The target is a peptidase C39-like domain-containing protein from Eubacteriales, possibly a single domain of it. Its site is formed mostly by loops rich in aromatic and other nonpolar side chains.

Target sequence: MKREFIYGQCNNPISQLCYGKSRKPVSKVGCGVVALYNALVFKGIDAEFSDLLRAMEKLGMPWLFGVFGTKPFGLKRYFKKNNIPFKNYISVKHFKNSLTDGKIGIVCAWNKGFRGLHFYCICSENGEYRSMNFVSSDQALSFDLLQITPMRFVTGYIL

Starting minibinder, 65 residues: SRRRLRRLLRRLAPTATLEEVERAAREYARLSGGPSLRGVVRFARRLARHAGPRRALREFADEFF

Backbone model:
Amino acid sequence: MKREFIYGQCNNPISQLCYGKSRKPVSKVGCGVVALYNALVFKGIDAEFSDLLRAMEKLGMPWLFGVFGTKPFGLKRYFKKNNIPFKNYISVKHFKNSLTDGKIGIVCAWNKGFRGLHFYCICSENGEYRSMNFVSSDQALSFDLLQITPMRFVTGYIL
Amino acid sequence: SRRRLRRLLRRLAPTATLEEVERAAREYARLSGGPSLRGVVRFARRLARHAGPRRALREFADEFF
Repeated sequence: MKREFIYGQCNNPISQLCYGKSRKPVSKVGCGVVALYNALVFKGIDAEFSDLLRAMEKLGMPWLFGVFGTKPFGLKRYFKKNNIPFKNYISVKHFKNSLTDGKIGIVCAWNKGFRGLHFYCICSENGEYRSMNFVSSDQALSFDLLQITPMRFVTGYIL
Repeated sequence: SRRRLRRLLRRLAPTATLEEVERAAREYARLSGGPSLRGVVRFARRLARHAGPRRALREFADEFF
């Protein structure tokens, strides 16, 4: 089974699925699910998006019934439950230094204006970084690590 | 310590007021050394508006400390 990345949470068939008991759509609150999904696809781990979404709900990963998306440190629950190797970082410096070629990172960071949090993926290949769902897109976008600032960084995961 | 502060905030949460949620947000911003103080406080007020100050303080402690 070949799984494609989800480059934008708002412009995909999965965007209308509800996440958490609040019944808010993935397009508004699903960035944590999208980031986890993309990381699993990158690692060659087979995961159907709706199954993943339900598994995250069962693990209590939706924040306040999903109103606030996914708990920043909630991804640990999925990785531990499924025996998926990962490292979790609270230092933006250590996260950046550890994001080497062939690895995928998940960042949870404050949005501009600190109105909420966003999860997105960054991978490194041939010394160049590319993001998925950092902003709305239909493909992976070139990414400058300087956009990950200490001011906005909450946590990161590397697989 | 961050762990000690988390335990303290969890202990305070059952009787928390909005003022205490705002204070926790300010402390998070200062300890992190990066986040906008105003921005984090505004987020914490929104959390408290949605869930009430008691649950908001518990959730904030769990996720940021």

The binder met the site mainly through its third and fourth helices, which lay against target Trp63, Leu64, Phe68 and Trp110. All structures and effects on binding described here came from computation, with a score standing in for experiment. Each variant was built on, and compared with, the best design so far, called the template.

## Variant 1: H50Y

Binder His50, in helix 3, rested against target Val67 and Phe68. With H50Y, predicted affinity rose. Tyrosine kept both contacts and also reached target Leu64, so its larger ring probably covered this nonpolar patch more fully. The change entered the template.

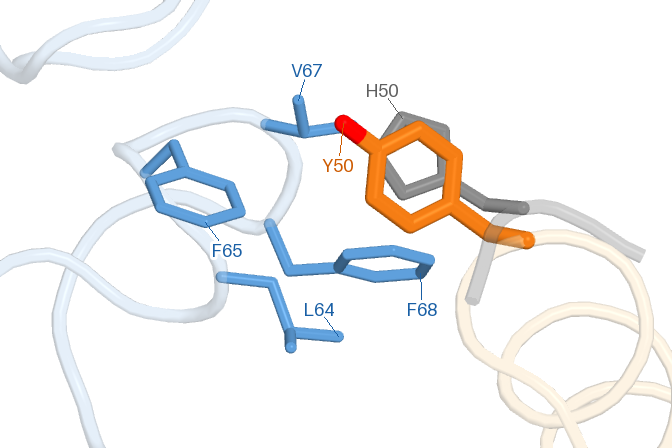
H50Y beside target Leu64, Val67 and Phe68, with the old side chain gray, the new one orange and target residues blue. Only one of the repeated predictions is pictured each time, with dashes for its possible hydrogen bonds; some don't hold up in repeat predictions, and the text doesn't count them.

## Variant 2: S36P

S36P replaced a binder loop serine that touched target Phe114. The score was essentially unchanged, and the template kept serine. Proline contacted target Met151 as well as Phe114, showing that an added contact need not bring a predicted gain.

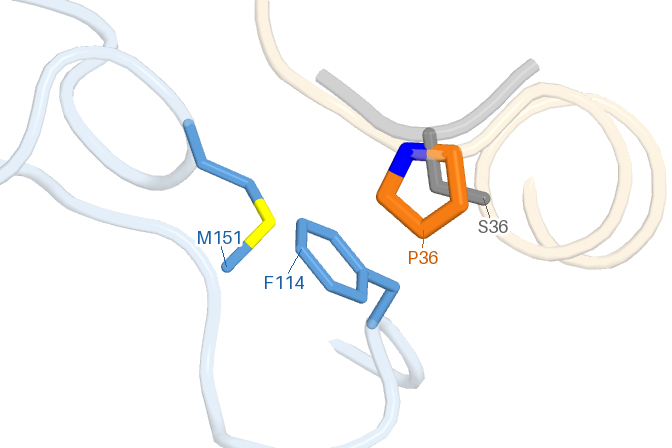
S36P with target Phe114 and Met151.

## Variant 3: F43L

Binder Phe43, in helix 3, sat among target Trp63, Phe68, Trp110 and Gly116. F43L was far inferior by the score and was dropped. The variant could not be placed reliably on the target. Leucine is also nonpolar, but probably lacked the broad, flat face needed among these rings.

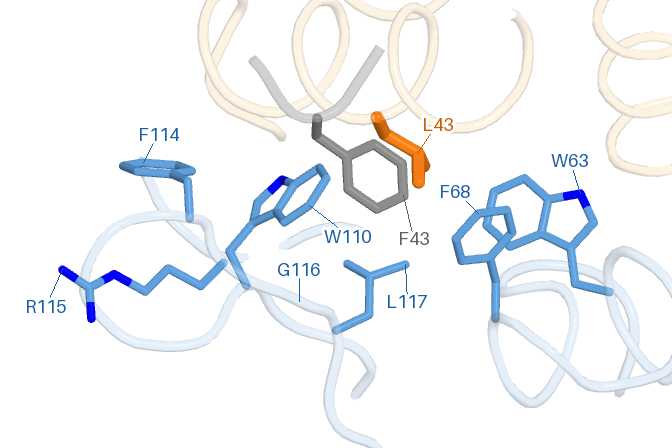
F43L amid target Trp63, Phe68, Trp110 and Gly116.

## Variant 4: Y28R

In binder helix 2, Tyr28 both lay against target Trp110 and hydrogen-bonded to it. Y28R was predicted to impair binding severely and was rejected. No dependable model of the complex emerged. A flexible, charged arginine may be a poor substitute for a rigid ring beside tryptophan.

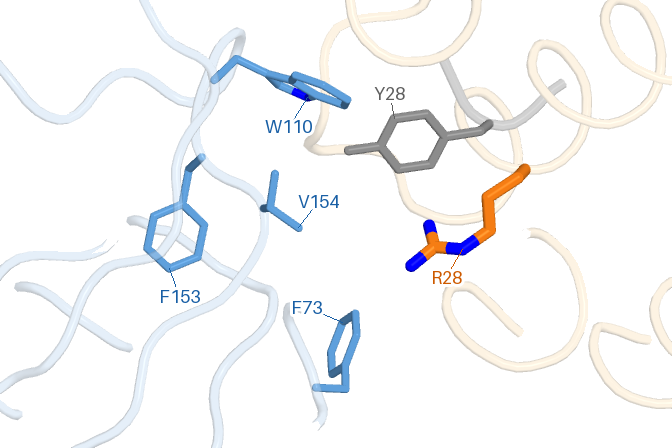
Y28R near target Phe73, Trp110 and Val154.

## Variant 5: R2W

R2W altered binder Arg2, a helix 1 residue with no consistent target contact. Predicted affinity fell, so arginine stayed. Tryptophan found no lasting partner on the target either, leaving the decline unexplained by contacts.

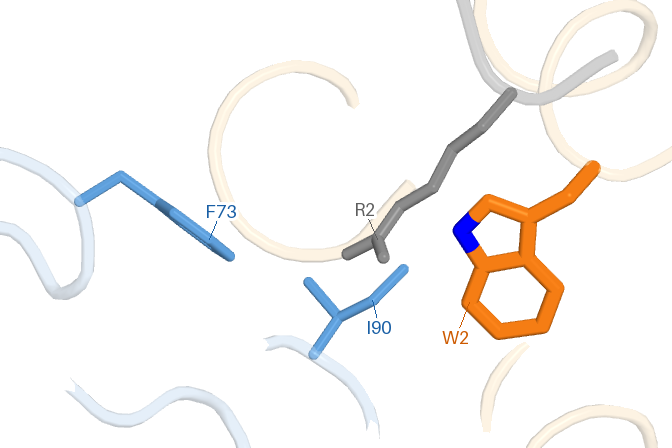
R2W with target Phe73 and Ile90.

## Variant 6: Y28S and E59S

Y28S removed the binder ring beside target Trp110, while E59S shortened a helix 4 glutamate that hydrogen-bonded to target Trp63 and touched Leu64. The pair was much inferior by the score and was discarded. Its placement was uncertain. Serine may be too short for either role, but the loss cannot be assigned to one change.

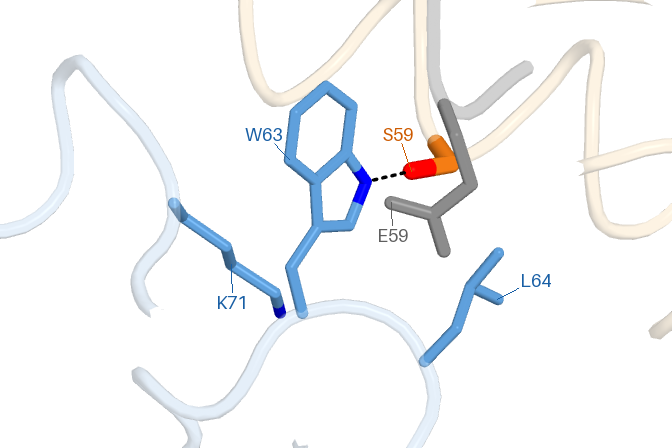
E59S near target Trp63, Leu64 and Lys71.

## Variant 7: P35F

Binder Pro35, in a loop, leaned on target Phe114. With P35F, predicted affinity fell sharply, and proline was retained. The bound arrangement could not be modelled with confidence. Proline restricts the backbone and may have shaped this loop, or phenylalanine may have been too bulky.

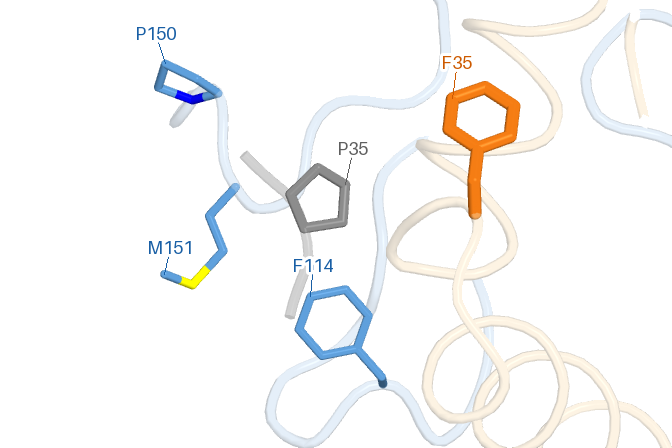
P35F, laid onto the earlier design's pose, near target Phe114, Pro150 and Met151.

## Variant 8: Y28M and G39V

Y28M replaced the binder tyrosine on target Trp110, and G39V enlarged a helix 3 glycine that only grazed target Phe114. Together they were predicted to impair binding greatly, and neither was kept. No reliable complex resulted. Methionine lacks the ring and hydroxyl, and valine might crowd the target loop; either could have been responsible.

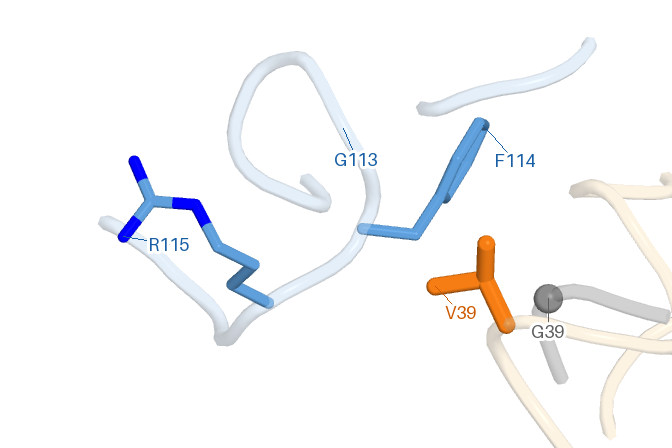
G39V beside target Gly113, Phe114 and Arg115.

## Variant 9: F43I and Y50L

F43I and Y50L removed two rings from binder helix 3, one amid the target's aromatic cluster and one on target Leu64, Val67 and Phe68. Predicted affinity fell steeply, and the template stood. The variant had no convincing placement. Smaller aliphatic side chains probably covered these surfaces poorly, though their separate effects are unknown.

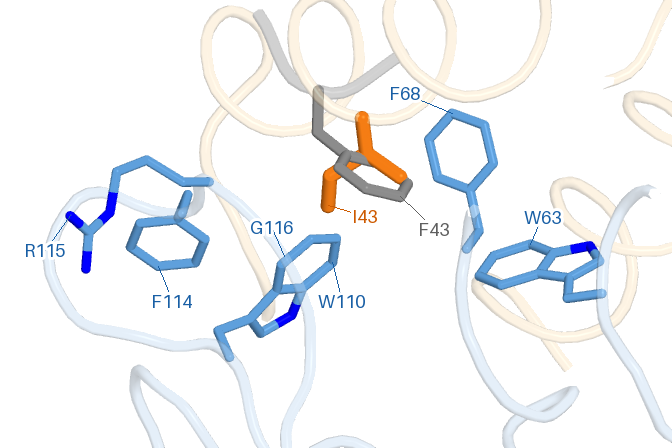
F43I, superimposed on the earlier design's pose, among target Trp63, Phe68 and Trp110.

## Variant 10: F64W

Binder Phe64, in helix 4, nestled against target Trp63, Trp110, Leu117 and Val154. F64W was inferior by the score and was set aside. Its contacts could not be established, but the larger indole may have fitted poorly in a space suited to phenylalanine.

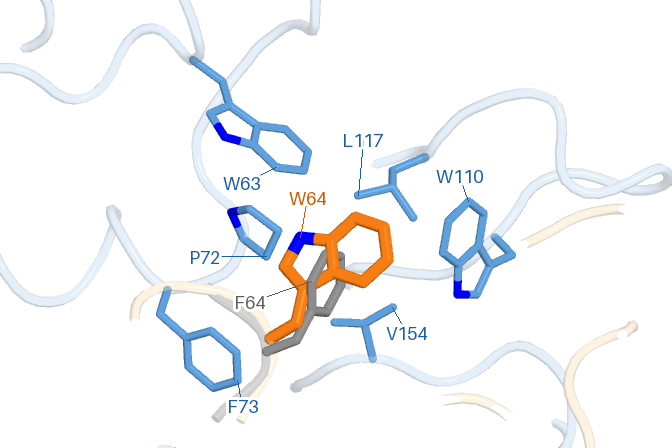
F64W with target Trp63, Trp110, Leu117 and Val154.

## Variant 11: L9Y

Leu9, in binder helix 1, made no persistent contact with the target. L9Y was predicted to improve binding and was carried forward. Tyrosine made none either, so the contacts do not explain the gain; an effect within the binder's own fold is possible.

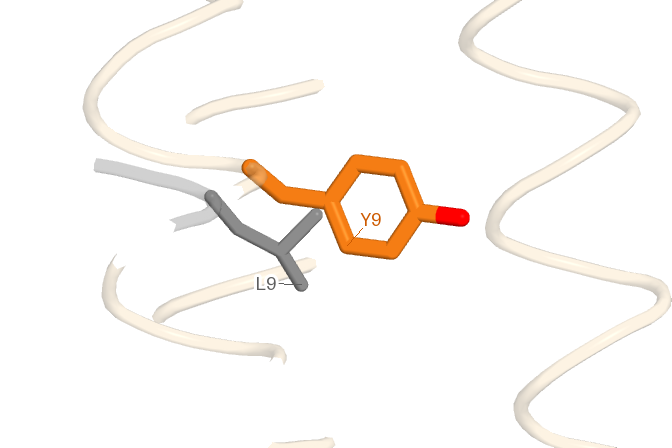
L9Y, with no target residue close enough to draw.

## Variant 12: L37E

L37E placed a charge in binder helix 3, where Leu37 had no regular target partner. The variant was superior by the score and became the template. Glutamate did not engage the target, but binder Phe64 gained a contact with target Pro72. A small shift in how the helices sat may have contributed.

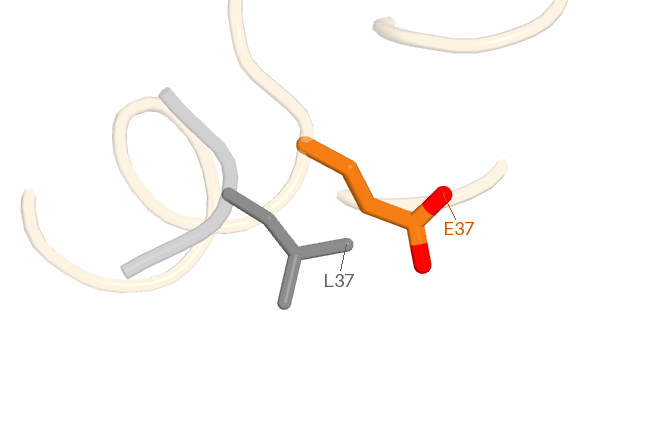
L37E, with no target residue in drawing range.

## Variant 13: L47Y

In the template, Leu47 of binder helix 3 touched target Trp63 and Phe68. Predicted affinity fell far with L47Y, which was not adopted. Tyrosine kept both contacts, reached target Leu64 and hydrogen-bonded to Trp63, while binder Glu59 lost its contact with Leu64. The bulkier ring may have disturbed neighboring packing by more than its new contacts could repay.

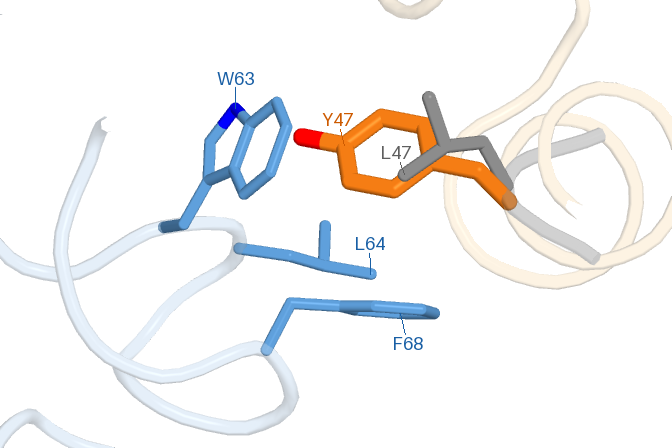
L47Y against target Trp63, Leu64 and Phe68.

## Variant 14: S36P and R46D

S36P, in the binder loop beside target Phe114, was now paired with R46D. Binder Arg46, in helix 3, had lain on target Phe68 and hydrogen-bonded to the backbone of target Arg115. Predicted affinity rose, and both changes joined the template.

Pro36 again added target Met151. Asp46 kept the Phe68 contact and formed a salt bridge with Arg115. Binder Arg42 now touched Arg115 too, although binder Arg49 brought a like charge near it and binder Val40 lost target Phe114. Since S36P alone had been neutral on an earlier template, the new charge pairing is a plausible explanation, but R46D was never tested alone.

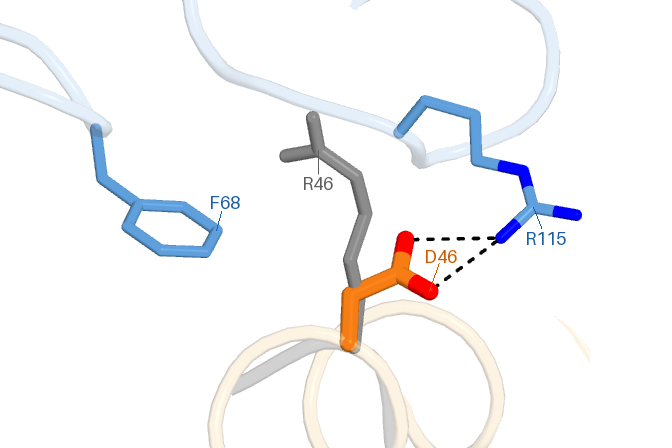
R46D with target Phe68 and Arg115.

## Variant 15: E59Q

E59Q removed the charge from binder Glu59, which hydrogen-bonded to target Trp63 and touched Leu64. This variant was far inferior by the score, so glutamate remained. Glutamine preserved both interactions; elsewhere, binder Leu47 gained target Leu64, and binder Glu63 lost a hydrogen bond to the backbone of target Phe73. These shifts hardly explain so large a loss, suggesting that the negative charge itself mattered.

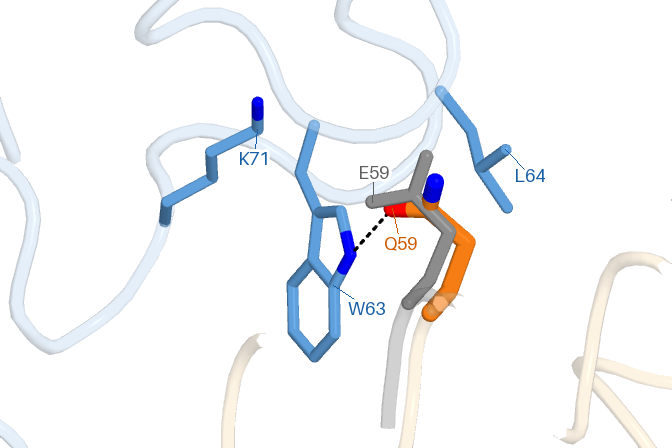
E59Q beside target Trp63, Leu64 and Lys71.

## Variant 16: R2I

Binder Arg2 by now brushed target Ile90. R2I was predicted to impair binding and was left out. Isoleucine had no stable target contact, and binder Val40 lost its contact with target Trp110. As both nonpolar replacements did worse, arginine may have helped indirectly, through its charge or its preference for helices.

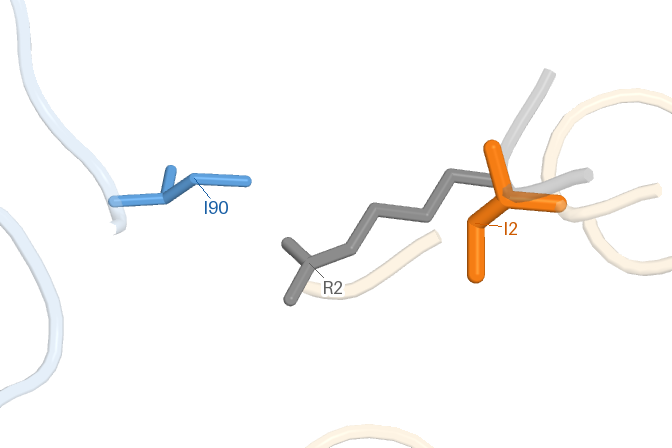
R2I near target Ile90.

## Variant 17: F43N

F43N put a small polar residue where binder Phe43 contacted target Trp63, Phe68, Trp110, Arg115 and Gly116. Predicted affinity fell drastically, and the template was unchanged. No trustworthy bound structure was obtained. As with leucine, the likely cause was the loss of a ring that filled the aromatic cluster.

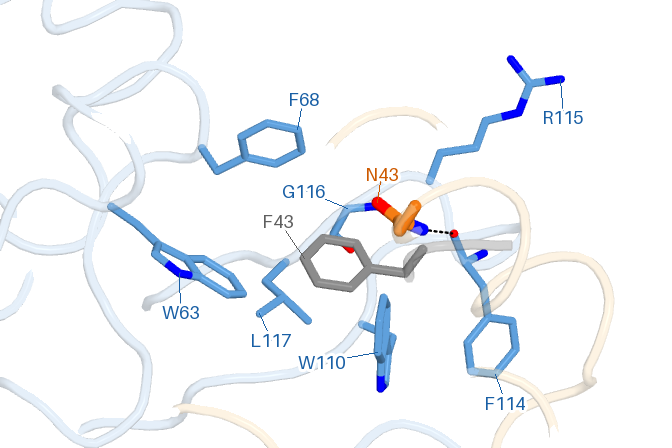
F43N among target Trp63, Phe68, Trp110 and Arg115.

## Variant 18: L47K

Binder Leu47 at this stage rested only on target Phe68. L47K was predicted to impair binding heavily and was rejected. Lysine touched target Trp63, Leu64 and Phe68, but binder Asp46 lost its salt bridge to target Arg115, binder Arg49 no longer lay near that residue, and binder Val40 lost target Trp110. A charge in this nonpolar patch was probably costly and may have shifted helix 3.

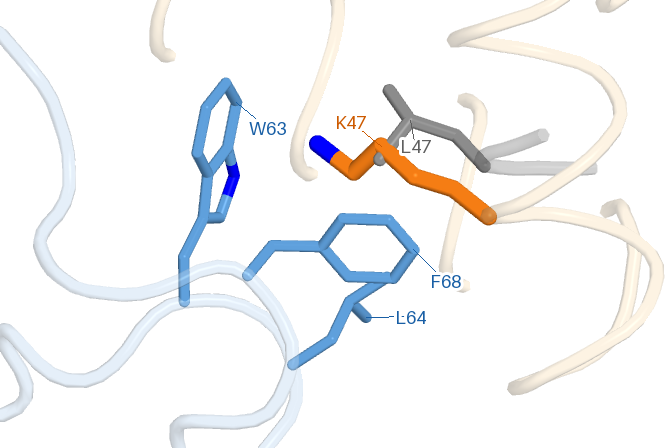
L47K with target Trp63, Leu64 and Phe68.

## The final design and what the target wants

The best design was variant 14, which carried L9Y, S36P, L37E, R46D and H50Y. It was far superior to the start by the score, and its interface was predicted with confidence.

Final sequence: SRRRLRRLYRRLAPTATLEEVERAAREYARLSGGPPERGVVRFARDLARYAGPRRALREFADEFF

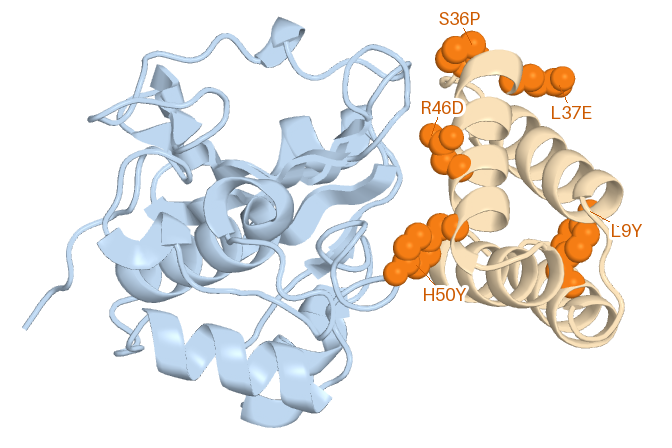
The final complex, with the target pale blue, the binder pale orange and side chains that differ from the start as orange spheres.

The predictions favor a binder that meets the target's nonpolar surface with closely fitted side chains: phenylalanine at 43 among target Trp63, Phe68 and Trp110, tyrosine at 50 across target Leu64, Val67 and Phe68, leucine at 47, and phenylalanine over tryptophan at 64. Around this core they favor glutamate at 59 by target Trp63, and aspartate at 46 facing target Arg115, together with proline at 36. They also support keeping binder Pro35, Arg2 and Tyr28, although none was among the final contacts, and prefer Tyr9 and Glu37 away from the interface.

By the same predictions, the changes to avoid are removing the ring at binder position 43 or 28, adding bulk at 35, 47 or 64, placing a positive charge at 47, and neutralizing 59, even when the replacement keeps the old contacts or makes more.